Client: The target is an archaeal peptidase S24/S26A/S26B/S26C domain-containing protein: MRFFGNSMFPTLKSGKPVKIIPIRHCTYKDVKVGDIVSYWSSGFNRDGKPRFWHKANVVHRIIGKTPTCALIKGDNREYVEKVFYNKINGKILL

The starting antibody Fv, numbered sequentially along each chain, is: VH: QVQLQQSGPRLVRPSQTLSLTCAISGDTDPDAIALLSWIRQSPSRGLEWLGRTLYYGNSYNEYAVSVKSRITVNPDTSRNQFTLQLNSVTPEDTALYYCARREIDLDKPSKFYWGQGTLVTVSS VL: QSALTQPASVSGSPGQSITISCTGTSSNIGSNDNVTWYQQHPDKAPKVLLYYVSNRASGVSSRFSGSKSGNTASLTISGLQAEDQADYHCSSYTTSGERVFGGGTKLTVL

Co-folded model of the target and the binder:
């Protein structure tokens, strides 16, 4: 799989291959703070607002966790997203 | 209205720890993610971002490289406040210190709040 | 010196438009859109005007606008007023996870 965009720069560079370990039925226990994960997101515009007409598989970092949601942020972005664990579908291996 | 009230010592000796507190009051947005920051200002270096914290199940912190080895920013959600600790201070740490809060809400523009500033002098 | 370069001073007359530049590198302004502009009156804390290059903070007049091209961000103040006389700062998020500031620009309204 290849990563595209600048949201994880310099950790992940656009166009570079990444190794993904699939996660089936992700729960709180399957991921930890600091993990880079792939997840199904509605996406955000450049102002950090959700776009409801598109869903995208996104690669960002878990920066916080509660029993119900992960807080996820791109390394090169200030905005943050609350994500239910069942939307997480993979872990990026660096 | 949301207000950030700073407190802490105004004079600190070299090699000691500078500790400042920022208390948050008023109608904060409970649905927003709060990004809590410390910034300082001096005539020689202008504005300097020191670090930030947010709390979501755990603390998440980012610190300026120049102070990373000496700084801690801690949220205290039970008292609706957050703190700055800067260890091993020198006269170079003399500055006007500000705390700041950014409320990030996906449905509306961010709201930004700043404390009144605390002038801290580091000298013998 | 400062990580971002701003002109030391800018001046304009009431009713005119002025622009303040903020130039960084490919590791800050050139790498993301997390540019913030601040207004600071004497003896006051900075006030956020714009974030994400062009988004106005709550309560900020539409006379303030922002843009970015390459490594340079710009703040434009249209319909200049006496109250706009202040220091203006820019900042940017970096690829190292820091926020860095420009040196500041003193705006004088003649």
């Amino acid at each position: 799989m290849r990563f595209f965009g600048n949201s994880m720069f310099p950790t992940l560079k656009s166009g570079k291959p990444v190794k993904i370990i699939p996660i089936r039925h992700c729960t709180y226990k399957d991921v930890k703070v600091g993990d880079i994960v792939s997840y199904w997101s509605s996406g955000f515009n450049r102002d950090g607002k959700p776009r409801f007409w598109h869903k995208a598989n996104v690669v960002h970092r878990i920066i916080g966790k509660t029993p119900t949601c992960a807080l996820i942020k791109g390394d090169n972005r200030e905005y943050v997203e609350k994500v239910f664990y069942n939307k997480i579908n993979g872990k990026i291996l660096l | 209205q949301v207000q950030l009230q700073q407190s802490g010592p105004r004079l600190v000796r070299p090699s000691q720890t500078l500790s400042l507190t920022c208390a948050i009051s008023g109608d904060t947005d409970p649905d927003a993610i709060a990004l809590l920051s410390w910034i300082r200002q001096s005539p020689s270096r202008g504005l300097e971002w020191l670090g930030r914290t947010l709390y979501y199940g755990n603390s998440y912190n980012e610190y300026a490289v120049s102070v990373k080895s000496r700084i801690t920013v801690n949220p205290d959600t039970s008292r609706n406040q957050f703190t700055l600790q800067l260890n091993s201070v020198t006269p170079e740490d003399t500055a006007l210190y500000y705390c700041a809060r950014r409320e990030i809400d996906l449905d509306k523009p961010s709201k930004f709040y700043w404390g009144q500033g605390t002038l801290v002098t580091v000298s013998s | 010196q400062s990580a971002l370069t701003q002109p030391a001073s800018v001046s304009g007359s009431p009713g005119q438009s002025i622009t303040i530049s903020c130039t960084g590198t490919s590791s800050n302004i050139g790498s993301n859109d997390n540019v913030t502009w601040y207004q600071q009156h004497p003896d006051k804390a900075p006030k956020v005007l714009l974030y994400y290059v062009s988004n106005r903070a709550s309560g900020v007049s539409s006379r303030f606008s922002g843009s970015k091209s390459g490594n340079t961000a710009s703040l434009t103040i249209s319909g200049l007023q006496a109250e706009d006389q202040a220091d203006y700062h820019c900042s940017s998020y970096t690829t190292s996870g820091e926020r860095v500031f420009g040196g500041g620009t003193k705006l004088t309204v003649l």

Consultant: Every structure and effect discussed here is a computer prediction, not a measurement.

Client: The first candidate combines VH I104N with VL N34T and Y52W. What happens?

Consultant: VL Asn34 hydrogen-bonds to the backbone of target Glu78, VL Tyr52 rests against target Asp47, and VH Ile104 has no steady partner. The mutations are predicted to impair binding severely. No reliable pose emerges, so the cause is unclear.

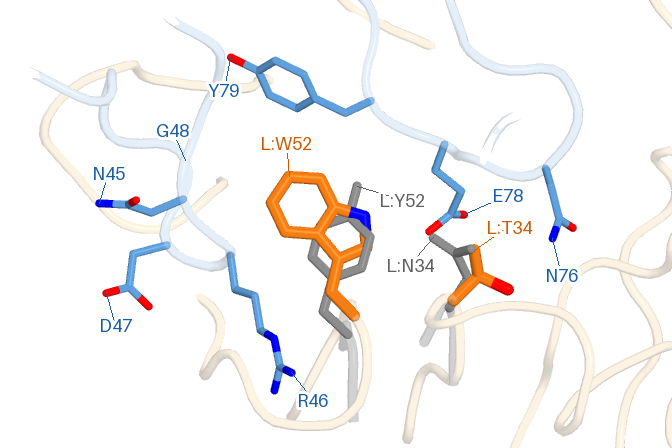
VL Y52W and N34T near target Asp47 and Glu78, with old side chains gray, new ones orange and target residues blue. Throughout, dashed lines are the polar contacts of just the one model drawn; a bond that most other predictions lack is treated as absent in the text.

Client: What about VL N32I, in CDR-L1?

Consultant: VL Asn32 hydrogen-bonds to target Asn76. This candidate is far less likely to bind, by the model. Its placement is uncertain, but isoleucine's side chain cannot form that bond, which may explain the loss.

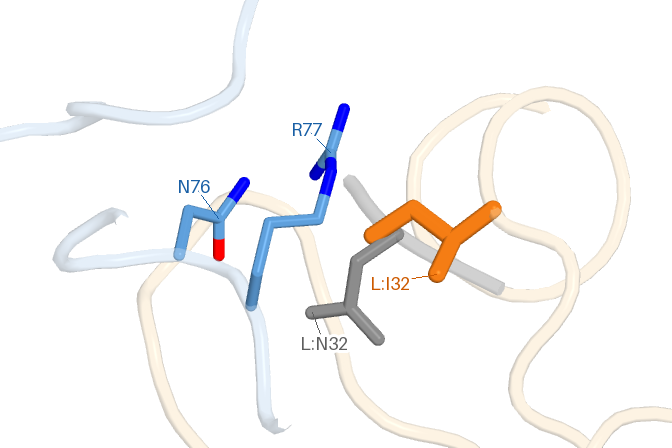
VL N32I beside target Asn76 and Arg77.

Client: And VL N32T, D33Y and T94H together?

Consultant: VL Asn32 bonds to target Asn76, which VL Thr94 grazes, and VL Asp33 forms a salt bridge with target Arg46. The predicted effect is strongly negative, with no dependable pose. Disturbing those polar pairings is a plausible cause.

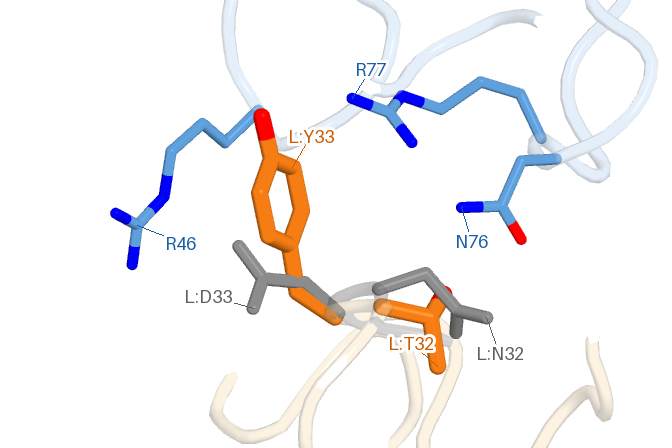
VL D33Y and N32T, overlaid on the parent's pose, near target Arg46 and Asn76.

Client: How do VH Y56Q, I104K and L106N fare?

Consultant: VH Tyr56, in CDR-H2, lies across target Gly64, Thr66, Cys69, Leu71 and Lys82, and bonds backbone to backbone with Lys65. VH Leu106 meets target Phe44, while VH Ile104 is free. A much weaker binder is expected. The model cannot place it, perhaps because polar side chains replace hydrophobic packing.

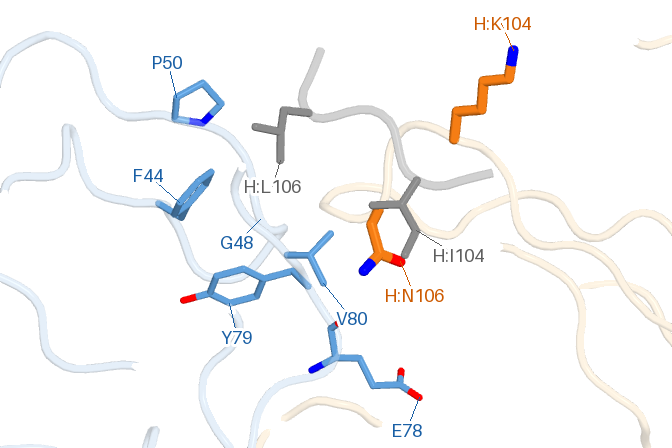
VH L106N and I104K, overlaid on the parent's pose, near target Phe44 and Tyr79.

Client: What does VL R99W do?

Consultant: VL Arg99, in CDR-L3, forms a salt bridge with target Glu78. The mutation is predicted to improve binding and joins the parent sequence. Tryptophan lies against Glu78, VL Asn55 gains a bond to the backbone of target Arg46, and VL Tyr52 leaves target Asp47. Since VH Arg52 and Arg102 already pair with Glu78 in the starting design, a broad ring may be more useful than a third positive charge.

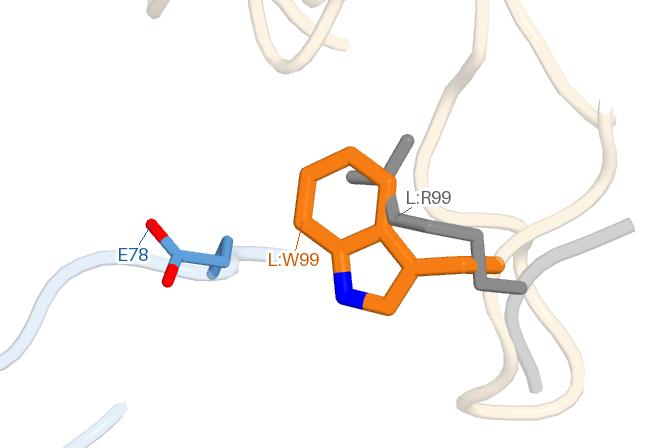
VL R99W beside target Glu78.

Client: On that parent, what about VH N58V?

Consultant: VH Asn58 hydrogen-bonds to the backbone of target Ile63 and Lys65. The swap is computed to be highly unfavorable. Valine finds no lasting contact, and VL Asp33 loses its bridge to target Arg46. In this setting, nothing seems to repay the lost bonds.

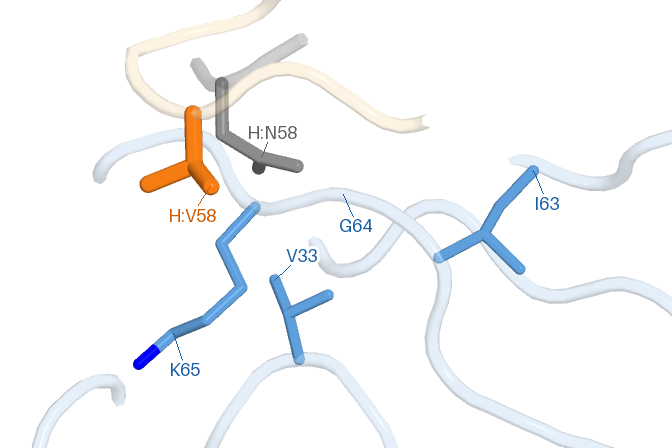
VH N58V near target Ile63, Gly64 and Lys65.

Client: And VH L54I with L106P?

Consultant: VH Leu54 touches target Leu71, while VH Leu106 now only brushes target residues including Asp47 and Val80. The pair is predicted to impair binding greatly. VH Ile54 shifts to target Ile63, Lys73 and Val80, and the proline grazes Lys82. VH Tyr56 loses its hold on target Gly64 and Lys65, which may go uncompensated here.

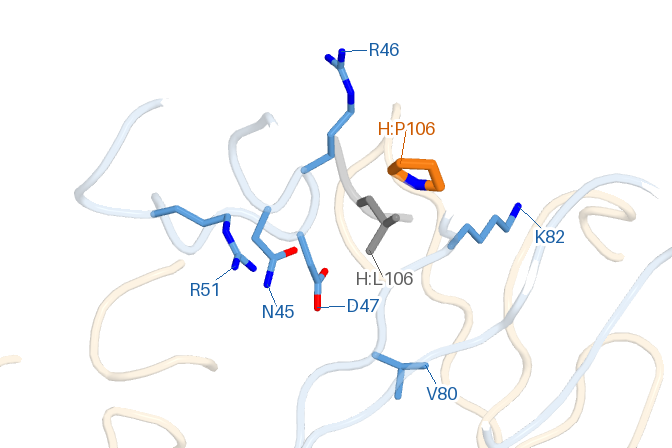
VH L106P near target Asp47, Val80 and Lys82.

Client: Suppose VL G97N accompanies those same two mutations?

Consultant: VL Gly97 has no regular contact. The predicted effect is negative relative to the parent sequence. VL Asn97 lightly touches target Lys73, Asp75 and Asn76, apparently too little to offset the VH changes, which again draw VH Tyr56 off target Gly64 and Lys65.

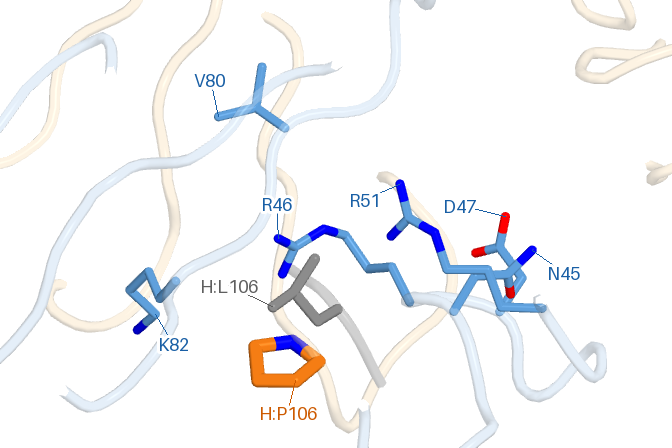
VH L106P with target Asn45, Val80 and Lys82.

Client: What does VH L54I do alone?

Consultant: It replaces the leucine resting on target Leu71, and a weaker binder is expected. Isoleucine meets target Ile63 and Val80 instead. Despite gains elsewhere, VH Tyr56 stops packing against target Lys65, suggesting that branching nearer the backbone nudges CDR-H2.

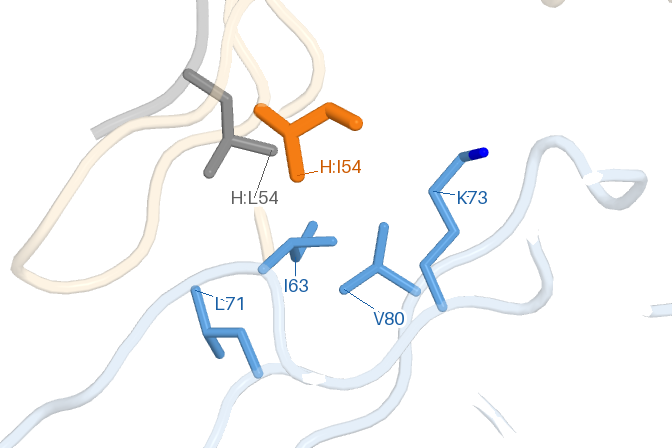
VH L54I among target Ile63, Leu71 and Val80.

Client: How about VH N58V with L106P?

Consultant: VH Asn58 holds the target backbone at Ile63 and Lys65, while VH Leu106 makes only glancing contacts. This candidate is less likely to bind, by the model. Proline settles against target Phe44, but valine merely skims Val33, Ile63 and Gly64, probably a poor trade for hydrogen bonds.

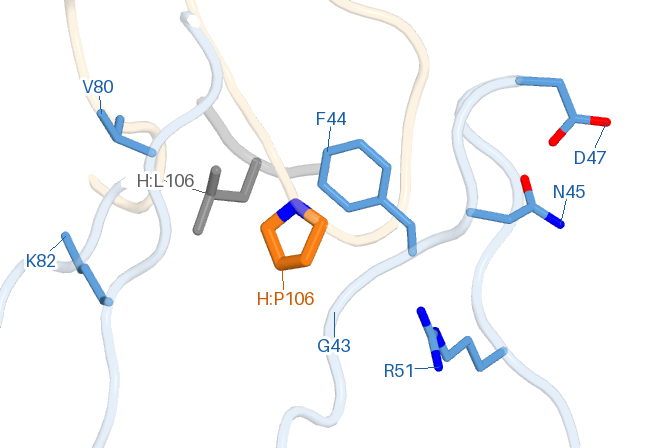
VH L106P near target Phe44 and Asn45.

Client: And VH G57N, Y60F and I104S?

Consultant: VH Gly57 grazes target Lys65 and Thr66, VH Tyr60 leans on target Ile63, and VH Ile104 brushes target Asp47. The set is computed to be unfavorable. Phenylalanine contacts target Ile63 and Lys73, while the other two find no steady partner. VH Tyr56 loses target Gly64 and Lys65, possibly because replacing a flexible glycine reshapes its loop.

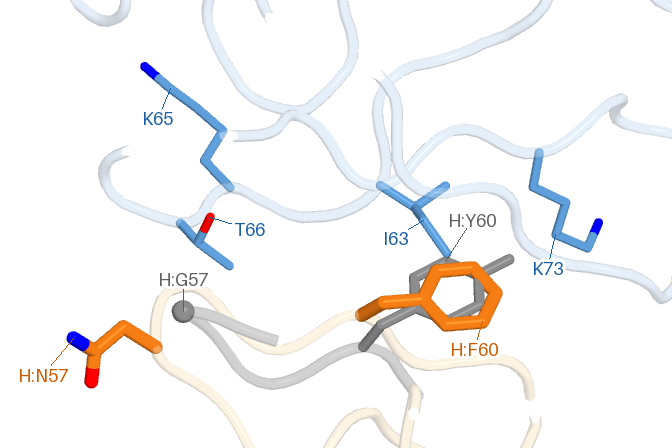
VH Y60F and G57N near target Ile63, Lys65 and Lys73.

Client: What about VH Y56L and R102F with VL Y93L?

Consultant: VH Tyr56 covers the target strands around Thr66 and Leu71, and VH Arg102 bridges to target Asp47 and Glu78. VL Tyr93 bonds to target Lys73 and touches Asn76 and Arg77. The predicted effect is sharply negative, and no trustworthy pose results. Replacing three well-connected residues probably removes too much, though their shares cannot be separated.

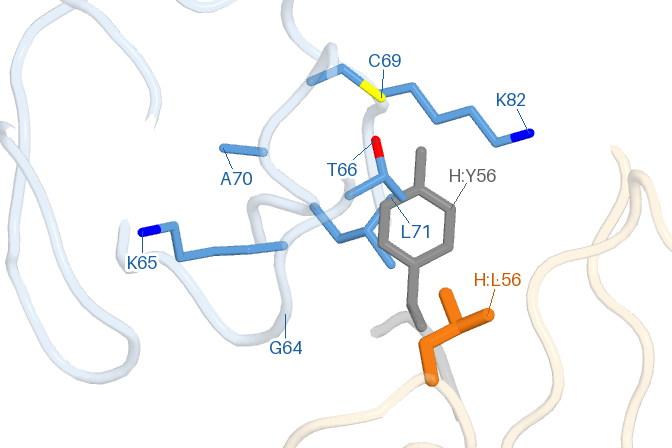
VH Y56L near target Thr66, Cys69, Leu71 and Lys82.

Client: How does VH L106P fare with VL N34A?

Consultant: VH Leu106 is loosely engaged, and VL Asn34 bonds to the backbone of target Glu78. Predicted binding is about the same, so the parent sequence stays. Proline meets target Phe44, and alanine grazes Glu78. VH Arg52 picks up a bond to that glutamate's backbone, perhaps helping to balance lost VL hydrogen bonds.

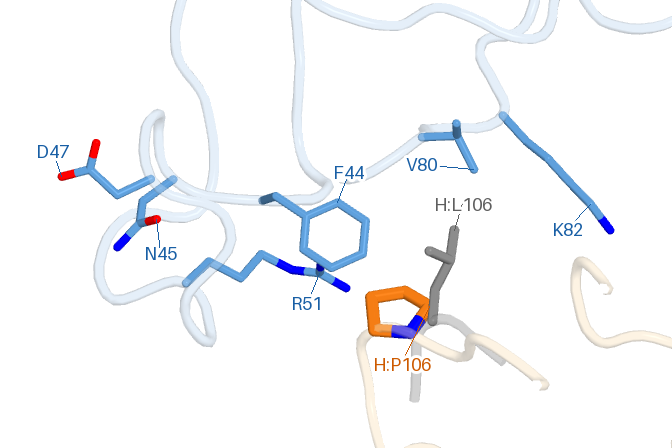
VH L106P beside target Phe44 and Asp47.

Client: And VH D107L with VL N34L and Y52F?

Consultant: VH Asp107 pairs with target Arg51. VL Asn34 and Tyr52 both hydrogen-bond to target Glu78, and the tyrosine also contacts target Arg46 and Tyr79. This is expected to be a far weaker binder. It has no convincing pose, but the nonpolar replacements could not keep those side-chain bonds, a likely cost.

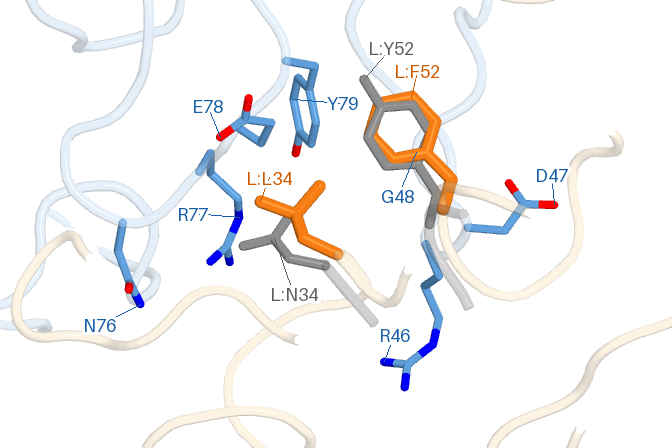
VL Y52F and N34L near target Arg46, Glu78 and Tyr79.

Client: What does VL N34A do by itself?

Consultant: It removes the amide that bonds to the backbone of target Glu78. The computed effect is roughly neutral, and it is not carried forward here. Alanine hardly reaches Glu78, and VL links to target Asn76 and Arg46 disappear. VH Arg52 again takes up the backbone bond, which may compensate.

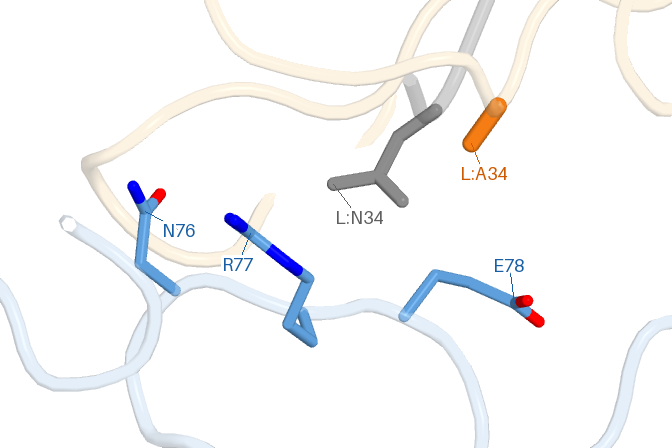
VL N34A near target Asn76, Arg77 and Glu78.

Client: What about VL Y51I and S54K?

Consultant: Framework residue VL Tyr51 sits against target Asp47, and VL Ser54 has no stable contact. The model sees little change in binding, so the parent sequence stands. Isoleucine keeps the Asp47 contact and lysine stays unengaged, suggesting that the ring is dispensable.

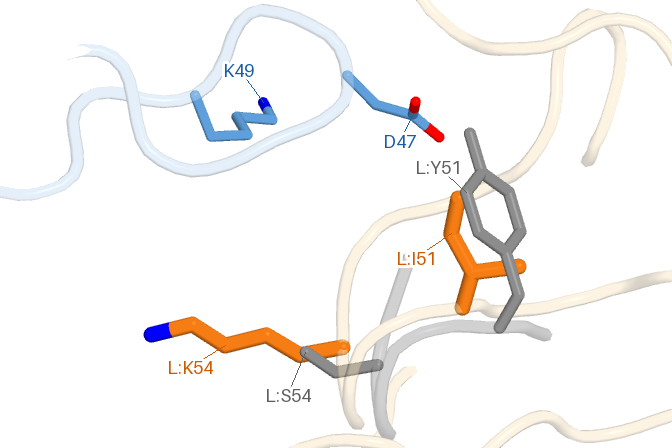
VL Y51I and S54K near target Asp47 and Lys49.

Client: And VH L54I, N58V and L106K together?

Consultant: VH Leu54 touches target Leu71, VH Asn58 bonds to the target backbone at Ile63 and Lys65, and VH Leu106 skims the surface. The combination is predicted to improve binding and becomes the parent sequence. Isoleucine contacts target Ile63 and Val80, while lysine brushes Ser42, Asn45 and Tyr79. Valine now covers target Gly64 and Lys65, just where VH Tyr56 lets go. VH L54I and N58V are each computed to be unfavorable alone, so they may complement each other, although the lysine's part is not isolated.

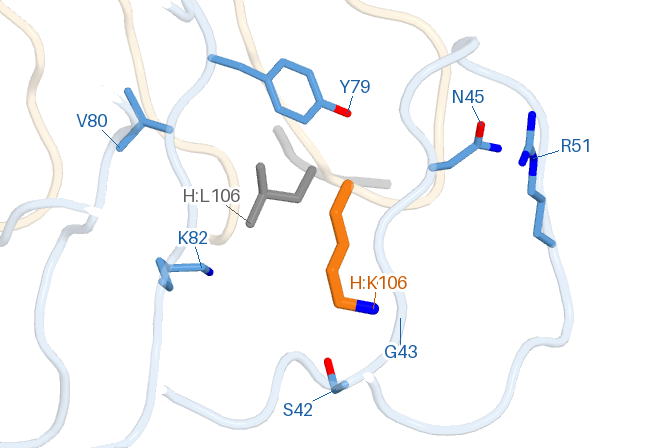
VH L106K near target Ser42, Asn45 and Tyr79.

Client: On that parent, what do VL N34A and G97N do?

Consultant: VL Asn34 now bonds to the backbone of target Asn76 and touches Glu78, while VL Gly97 is unengaged. This candidate is more likely to bind, by the model, and both mutations are kept. VL Asn97 hydrogen-bonds to the backbone of target Asp75, and alanine grazes Glu78. VL Tyr52 gains target Asp47 and a bond to Glu78, though VL Asn32 loses its bond to target Asn76. The new bonds may explain the gain, but neither mutation appears alone on this parent.

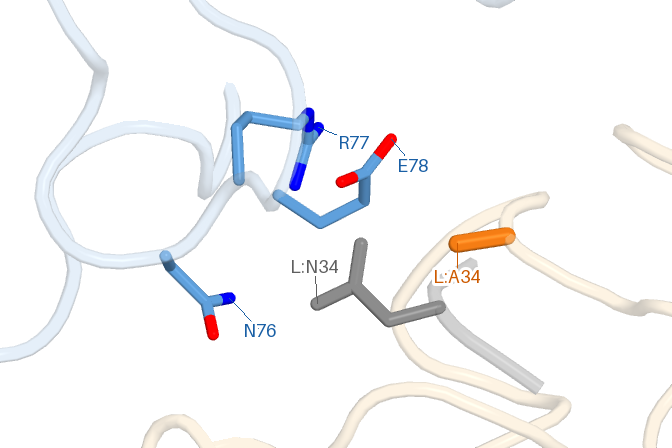
VL N34A beside target Asn76 and Glu78.

Client: Which design is best overall?

Consultant: That one, carrying VH L54I, N58V and L106K with VL N34A, G97N and R99W. It is expected to be a much stronger binder than the start: VH: QVQLQQSGPRLVRPSQTLSLTCAISGDTDPDAIALLSWIRQSPSRGLEWLGRTIYYGVSYNEYAVSVKSRITVNPDTSRNQFTLQLNSVTPEDTALYYCARREIDKDKPSKFYWGQGTLVTVSS VL: QSALTQPASVSGSPGQSITISCTGTSSNIGSNDAVTWYQQHPDKAPKVLLYYVSNRASGVSSRFSGSKSGNTASLTISGLQAEDQADYHCSSYTTSNEWVFGGGTKLTVL

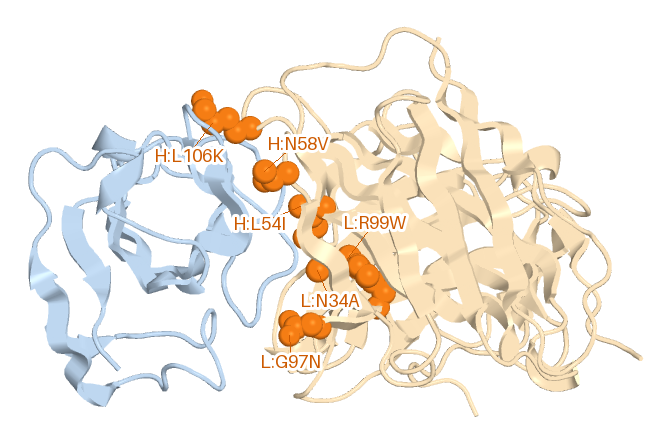
The final complex, with the target pale blue, the binder pale orange and side chains that differ from the start as orange spheres.

Client: So what does this target want from a binder?

Consultant: The predictions favor surrounding target Glu78 with positive charges at VH 52 and 102 and aromatic rings at VL 52, 93 and 99. On the target strands, they favor packing: VH Tyr56 against Cys69 and Leu71, and VH Ile54, Val58 and Tyr60 along Ile63 to Lys65, with VH Ile33 over target Val80 to Lys82. Polar partners complete the interface, with VH Glu62 and VL Tyr93 holding target Lys73, and VL Asn97 reaching the backbone of target Asp75.

VL 34 tolerates alanine, and VL 51 isoleucine. The predictions disfavor isoleucine at VL 32, removing several polar or aromatic contacts at once, and introducing VH Ile54 or Val58 separately. Those two are favored only as a set, together with VH Lys106.